The binder covered a helical stretch of sarcosine oxidase subunit gamma from Acuticoccus sediminis, together with parts of the neighbouring strands. This surface combined aromatic and other nonpolar side chains with charged residues at either end of the stretch.

Target sequence: MDEPVKTMSTTVEALPARARFSLRATEADAAAAGEALAVPLGATIGEIAVAGDRRSLRLGPDEWVVVAPLEDAAPMAGAFAASGIAGSLVEISNREVSFAVSGPAAEDLLAHGCPRDLSRMAPGRGARTVFDGLSVVLWHVEDGFEVDVWRSYAPFLEALLTAAQRELAVTV

Starting nanobody (VHH) sequence: QVQLVETGGGLVQPGGSLRLSCTASGFTFSDYIMTWYRQAPGKQRELVAVIDPEGGMTNYTDSVRGRFTISRDNTKNMVYLQMNSLKPEDTAVYYCNVWRSDSWGQGTQVTVSS

Here is the predicted structure of the unmutated complex.
């Protein structure tokens, strides 16, 4: 019975299922891994890189998360396995749920629960962080933000985002 | 068509226990996150507990953590809520649901009277 939650200044919406991978690879192998997965791997921690419907976010010195259409999961796993690259690609598609937070006050909504200085996270950046004590991965995309969370936390994250949305009544 | 039937509510004294049950049908139960909500008169429905499809991961709202336990039996299409150390503020109608479903059962009344 849930509709996307809307206010005058923000929208919170659960996104459909997508393919997701945790990638571990060395810096030296990153270009080859990106080629095998048909998506660039960013060189800077926090960088989002995009090719078509696929994208990556670098979370650490040897760690990226990769997101793609759900039907791409098997071909991507196969291509990575065939590449012979030392490293690991672990599919996590069914372990996480993503929420889109968009609209003019999306940054203000997320600042309600996120301790990270979001003004330093321009579009094209992302990070592992928290929202009201829940561990999340945050993506700053062109139209706002996406927030990834473990599946068992997803109903609680939705409730927290919705509560923050209500508390953001327009005030000056 | 999703159907959910809650049972096990009743009147109990503070400090007492109840076990709620939810029978689910009309969908592949083992594929979905299951939830318990509660709604006190004049209040918004609030999420109480969550359990993942395999039953290995659970979460709770802070006011019930340590007192309530959600569980599921995927062979019987059942979800449960064991409620211990009940307080008057736990008085509400309790509903189970499939997360993000718009189908609701009748709920089961829990009244904790002091």
């Amino acid at each position: 019975m849930d509709e996307p939650v809307k206010t005058m200044s923000t929208t919170v919406e659960a996104l459909p299922a997508r393919a997701r991978f945790s990638l571990r690879a060395t810096e030296a192998d990153a270009a080859a891994a990106g080629e095998a997965l048909a998506v660039p791997l960013g060189a800077t921690i926090g960088e989002i890189a995009v090719a078509g419907d696929r994208r990556s976010l670098r979370l650490g010195p040897d760690e990226w998360v990769v997101v793609a259409p759900l039907e791409d999961a098997a071909p991507m796993a196969g291509a990575f396995a065939a590449s012979g690259i030392a490293g690991s690609l672990v599919e996590i598609s069914n372990r996480e749920v993503s929420f889109a937070v968009s609209g003019p006050a999306a940054e203000d909504l997320l600042a309600h629960g996120c301790p990270r200085d979001l003004s330093r996270m321009a579009p094209g950046r992302g990070a592992r962080t928290v929202f009201d004590g829940l561990s999340v991965v945050l993506w700053h995309v062109e139209d706002g933000f996406e927030v990834d969370v473990w599946r068992s936390y997803a109903p609680f994250l939705e409730a927290l985002l919705t509560a923050a949305q209500r508390e953001l009544a327009v005030t000056v | 068509q999703v159907q959910l039937v809650e049972t096990g509510g009743g009147l109990v004294q503070p400090g007492g226990s109840l076990r709620l049950s939810c029978t689910a049908s009309g969908f592949t139960f083992s594929d979905y996150i299951m939830t318990w909500y509660r709604q006190a008169p004049g209040k918004q429905r609030e999420l109480v507990a969550v359990i993942d499809p395999e039953g290995g991961m659970t979460n709770y709202t802070d006011s019930v953590r340590g007192r309530f336990t959600i569980s599921r039996d995927n062979t019987k299409n059942m979800v449960y809520l064991q409620m211990n150390s009940l307080k008057p503020e736990d008085t509400a109608v309790y509903y189970c649901n499939v997360w993000r479903s718009d189908s609701w059962g009748q709920g089961t009344q829990v009244t904790v009277s002091s």

Numbering ran sequentially along each chain, not by an antibody scheme. All structures were computed, and the effect of each edit was deduced from how a model rated the predicted interface, with nothing measured experimentally.

Initially, binder I33 (CDR1) and P53 (CDR2) lay against target R151. Binder T35 (CDR1), L47 (framework), V50 and N59 (both CDR2) together covered target S152, Y153, P155 and F156. In CDR3, W99 contacted target V97, F99, A154 and P155, and both W99 and R100 engaged target E158.

## Variant 1: E54D and M57L

The CDR2 edits E54D and M57L left predicted affinity about the same, and the starting design was retained. E54 had grazed target R151, whereas the shorter D54 made no consistent contact. Leucine, like methionine, only brushed target S152, and binder V50 lost its contact with that serine. These contacts apparently mattered little here.

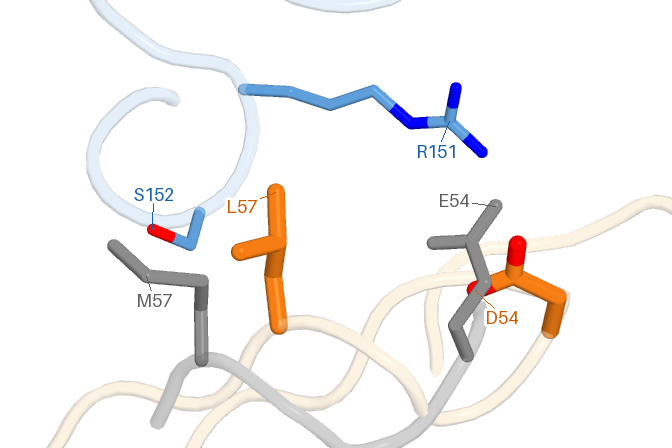
E54D and M57L near target R151 and S152, with old side chains gray, new ones orange and target residues blue. Dashes in these pictures mark polar contacts in a single prediction; the text counts only contacts that most of the models share.

## Variant 2: N59V

With N59V in CDR2, predicted affinity fell, and the edit was dropped. Asparagine had rested against target Y153 and F156, but the variant could not be placed reliably on the target. A more hydrophobic side chain beside these rings was evidently not enough in this sequence.

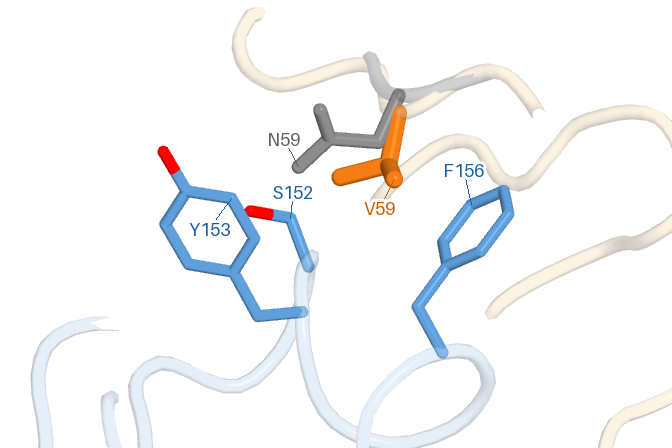
N59V overlaid on the earlier pose, with target S152, Y153 and F156.

## Variant 3: P53T and D102E

Combining P53T in CDR2 with D102E in CDR3 had a negative predicted effect, and neither was kept. The binding mode became uncertain. P53 had leaned on target R151 while D102 had no stable contact, so losing the rigid proline was the likelier cause, although the edits were not separated.

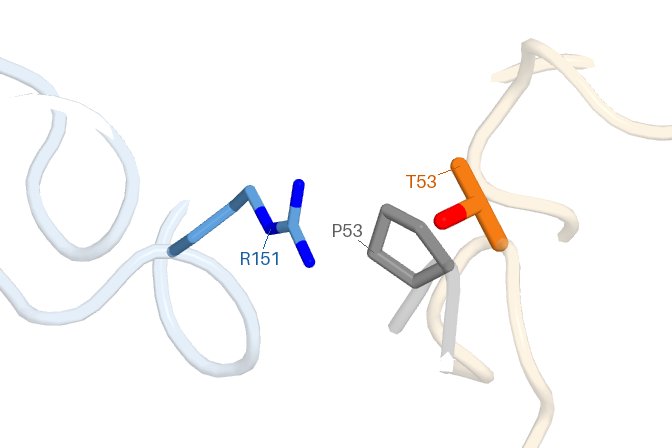
P53T beside target R151.

## Variant 4: R100Q

R100Q in CDR3 had an essentially neutral predicted effect and was not adopted. The salt bridge to target E158 became a hydrogen bond, suggesting that an uncharged hydrogen-bond donor could serve this carboxylate about as well as arginine.

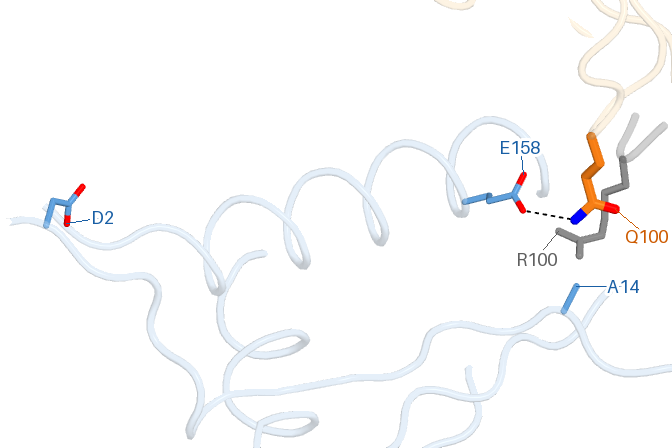
R100Q with target D2, A14 and E158.

## Variant 5: M57P and N59V

When M57P and N59V were made together in CDR2, predicted affinity rose, giving a new best design so far. Where methionine had only skimmed target S152, P57 formed a backbone hydrogen bond to it. V59 kept the contacts with target Y153 and F156 and added S152, while binder D52 gained a salt bridge to target R151.

Because N59V alone had been unfavorable, valine appeared to depend on the proline, which may have restricted the loop to a shape suited to the helix. M57P was not tested alone. Both edits were carried forward.

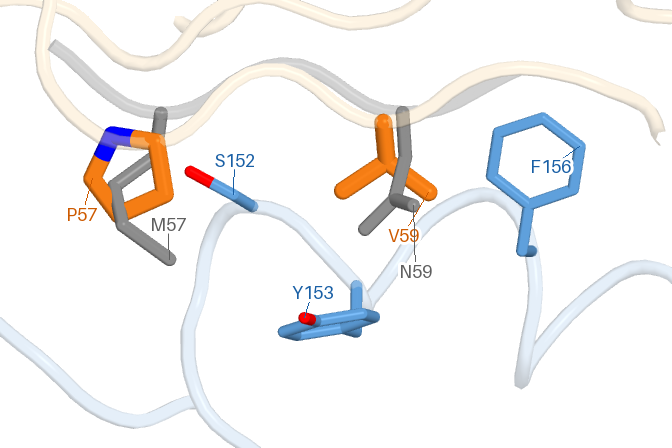
M57P and N59V with target S152, Y153 and F156.

## Variant 6: V50Y

V50Y in CDR2 made predicted affinity fall sharply and was discarded. Valine had sat against target S152, P155 and F156, and no dependable complex emerged with tyrosine. Its large ring probably could not fit so close to the helix.

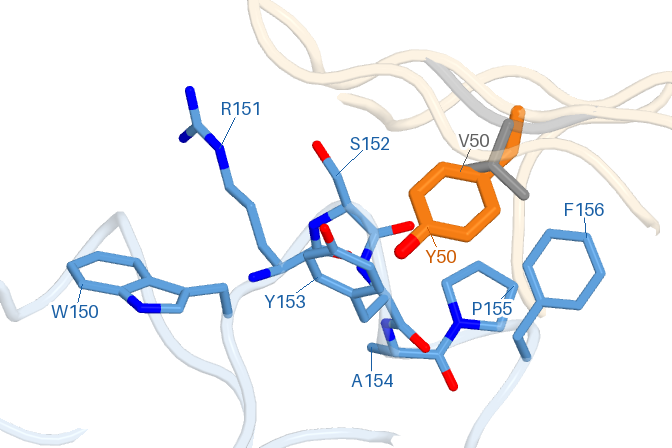
V50Y overlaid on the earlier pose, with target residues W150 through F156.

## Variant 7: D52S

The predicted effect of D52S in CDR2 was strongly negative, so aspartate stayed. D52 had both touched target R151 and paired with its charge. Serine is shorter and neutral, and losing the salt bridge plausibly explained why the variant had no well-defined placement.

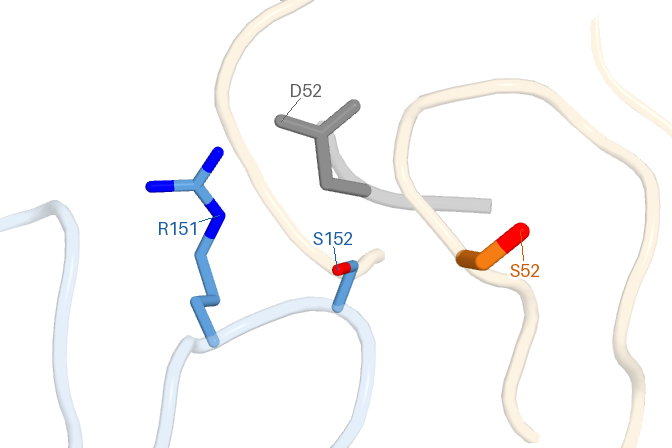
D52S with target R151 and S152.

## Variant 8: V50A and P57L

After the CDR2 edits V50A and P57L, predicted affinity fell steeply, and both were rejected. No reliable pose was obtained. Alanine may have left a gap against target S152, P155 and F156, or leucine may have loosened the backbone that bonded to target S152. Their contributions could not be distinguished.

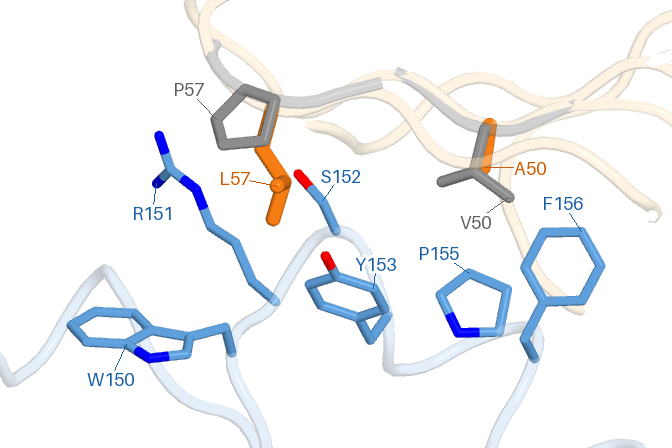
V50A and P57L overlaid on the earlier pose, with target residues including S152, P155 and F156.

## Variant 9: W99K

W99K in CDR3 had a large negative predicted effect and was not kept. Tryptophan had spanned target V97, F99, A154, P155 and E158, also hydrogen bonding to the last. Lysine could in principle pair with that glutamate, but the pose became uncertain, suggesting that charge could not replace the broad ring.

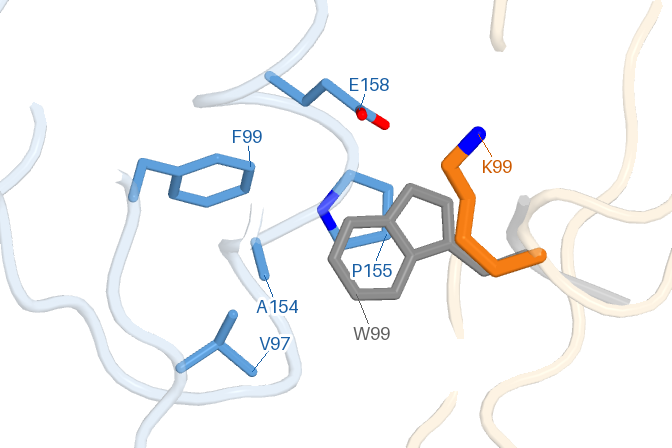
W99K overlaid on the earlier pose, with target V97, F99, A154, P155 and E158.

## Variant 10: R100Y

With R100Y in CDR3, predicted affinity fell far below that of the best design so far, and arginine remained. R100 had formed a salt bridge to target E158, whereas the variant yielded no credible complex. Since glutamine had been tolerated in the starting design, tyrosine's bulk and rigidity were a likelier problem than lost charge alone.

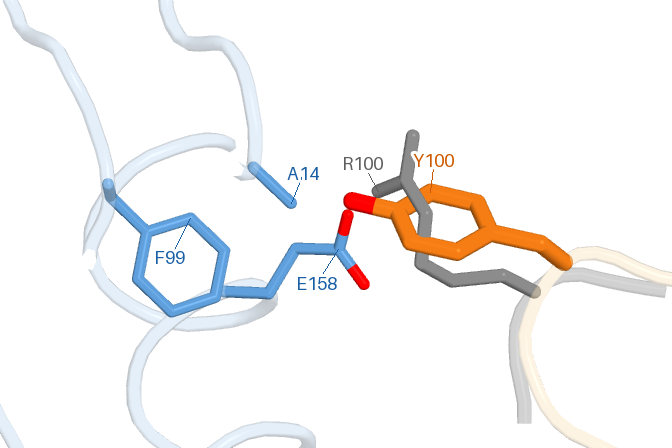
R100Y overlaid on the earlier pose, with target A14, F99 and E158.

## Variant 11: P57A and W99V

For P57A in CDR2 with W99V in CDR3, the predicted effect was severely negative, and the pair was dropped. The binder's position was unresolved. Valine offered neither tryptophan's reach nor its hydrogen bond to target E158, while alanine removed the backbone constraint near target S152. Either edit could have been responsible.

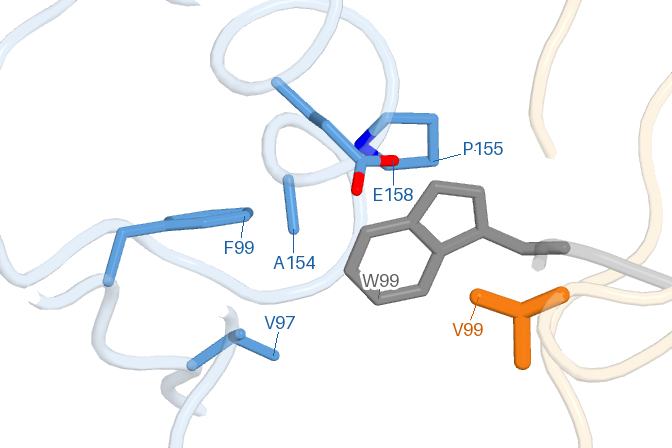
W99V overlaid on the earlier pose, with target V97, F99, A154, P155 and E158.

## Variant 12: G55D

G55D in CDR2 had a positive predicted effect and entered the best design so far. Neither residue touched the target consistently, but binder P57 gained contact with target W150, and binder D52 lost its packing against target R151 while keeping the salt bridge. A small loop adjustment or longer-range electrostatic attraction might have contributed, though the contacts did not establish a cause.

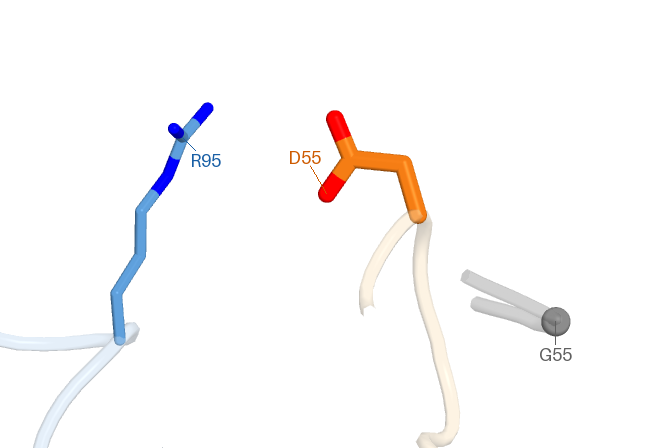
G55D with target R95, the earlier binder overlaid on the new pose.

## Variant 13: W99R

Following W99R in CDR3, predicted affinity fell greatly, so tryptophan was retained. The variant lacked a trustworthy pose. Arginine has a flat, hydrogen-bonding end group, but like lysine it was presumably a poor match for nonpolar target V97, F99, A154 and P155.

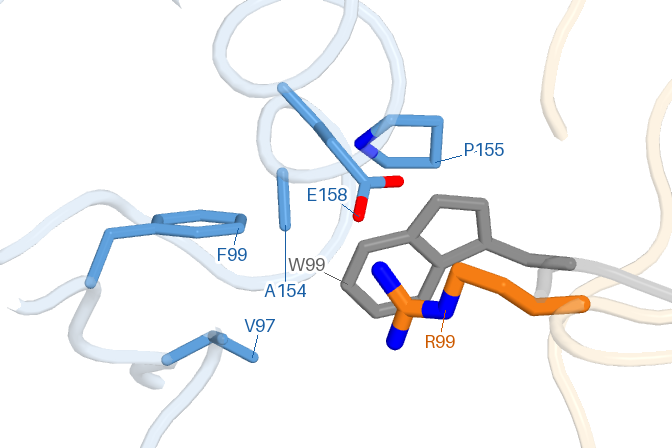
W99R overlaid on the earlier pose, with target V97, F99, A154, P155 and E158.

## Variant 14: V50I

The predicted effect of V50I in CDR2 was strongly negative, and valine stayed. V50 had nestled against target P155 and F156, whereas isoleucine gave no convincing arrangement. Sensitivity to one added carbon suggested a tightly confined site.

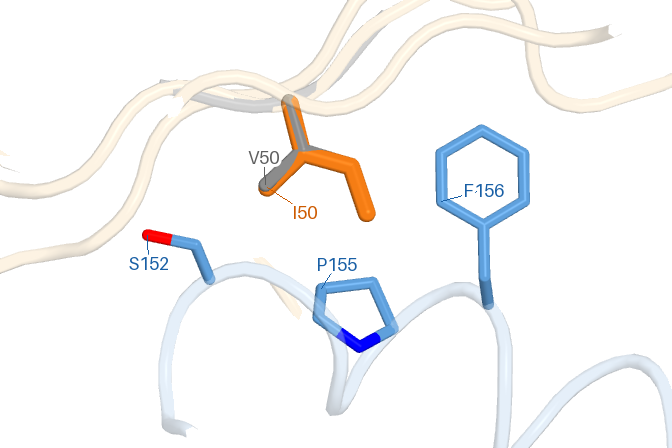
V50I overlaid on the earlier pose, with target S152, P155 and F156.

## Variant 15: Y32E

With Y32E in CDR1, predicted affinity rose, and the variant became the best design so far. Neither tyrosine nor glutamate made a persistent contact with the target, so the contacts did not explain the gain.

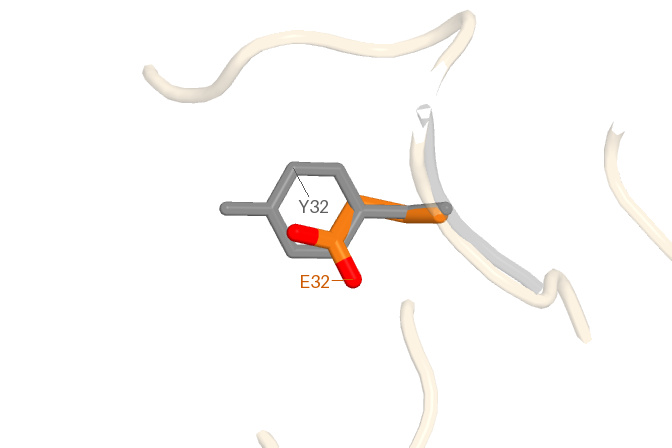
Y32E, with no target residue close enough to be drawn.

## Variant 16: P57H

P57H in CDR2 left predicted affinity roughly level, and proline was kept. P57 had contacted target W150 and S152, with a backbone hydrogen bond to the serine. Histidine also touched and hydrogen bonded to target S152, but exchanged W150 for Y153. Preserving the serine interaction may have made the two comparable.

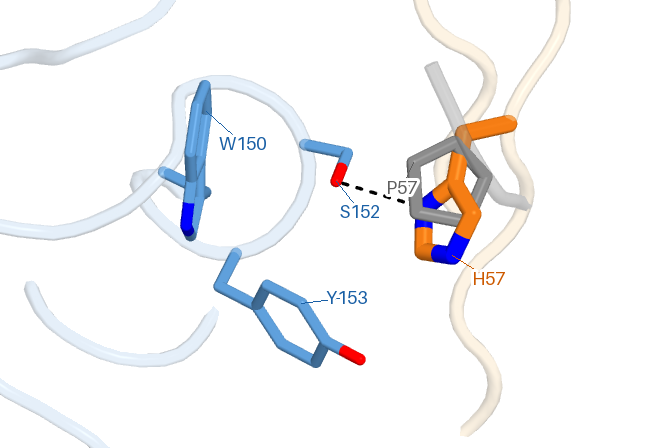
P57H with target W150, S152 and Y153.

## Variant 17: W99Y and R100G

Together, the CDR3 edits W99Y and R100G had a negative predicted effect and were set aside. Y99 still contacted target A154 and P155 and hydrogen bonded to target E158, but no longer reached target V97 or F99. G100 lost the salt bridge. The smaller ring seemed a partial substitute for tryptophan, although the decline could not be assigned to either edit.

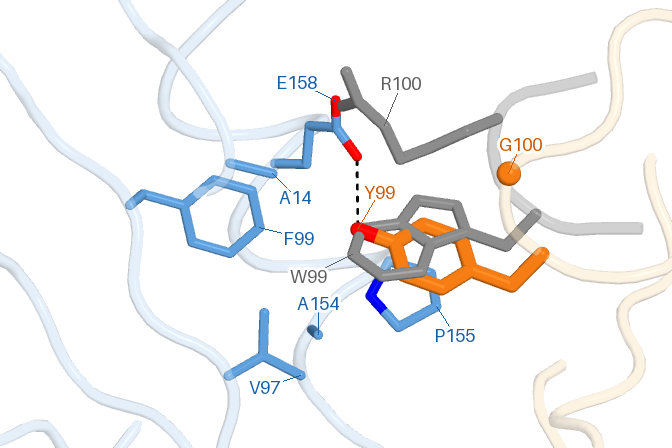
W99Y and R100G with target A14, V97, F99, A154, P155 and E158.

## Variant 18: D52F and P57S

When D52F was paired with P57S in CDR2, predicted affinity fell sharply, and neither was adopted. The complex could not be modelled with confidence. Phenylalanine could not form the salt bridge to target R151, echoing D52S, but losing proline beside target W150 and S152 may also have contributed.

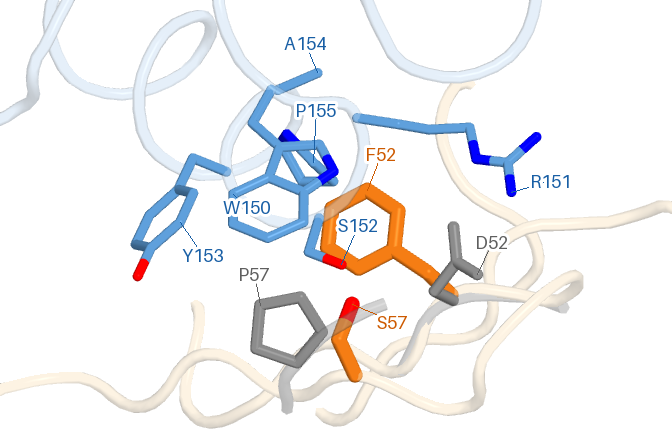
D52F and P57S overlaid on the earlier pose, with target residues W150 through P155.

## Final design and target preferences

The best design overall was variant 15, carrying Y32E, G55D, M57P and N59V. Its predicted affinity was far above that of the starting design, although the modelled interface was only moderately confident.

Final sequence: QVQLVETGGGLVQPGGSLRLSCTASGFTFSDEIMTWYRQAPGKQRELVAVIDPEDGPTVYTDSVRGRFTISRDNTKNMVYLQMNSLKPEDTAVYYCNVWRSDSWGQGTQVTVSS

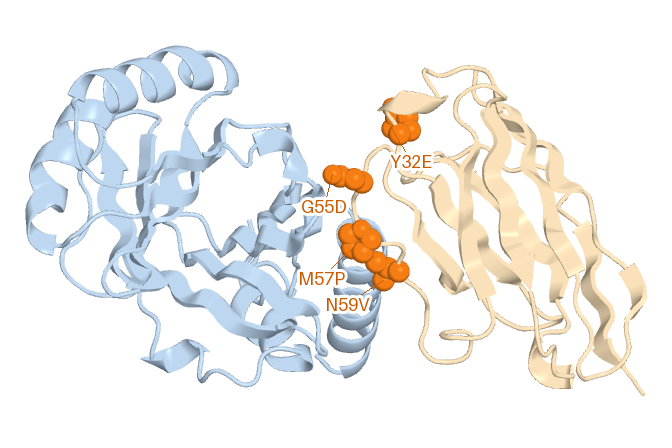
The final complex, with the target pale blue, the binder pale orange and side chains that differ from the start shown as orange spheres.

The predictions favored a close-fitting, largely nonpolar centre over target P155 and F156, supplied by binder T35, L47, V50, V59 and T61. Beside it, they favored tryptophan at binder position 99, which reached target V97 and F99 while hydrogen bonding to target E158. The target's charged residues were best met by complementary partners: binder D52 for R151, supported by packing from binder I33 and P53, and arginine at binder position 100 for E158, with glutamine comparable in the starting design. Binder V59 was favored alongside proline or histidine at position 57, each hydrogen bonding to target S152. Acidic residues at binder positions 32 and 55 helped without steady contacts.

The predictions argued against enlarging binder V50, replacing W99 with a basic residue, removing the carboxylate at 52, placing tyrosine at 100, or introducing V59 while retaining M57. Smaller side chains at binder positions 50 and 99 also fared poorly, though they were tested only alongside other edits.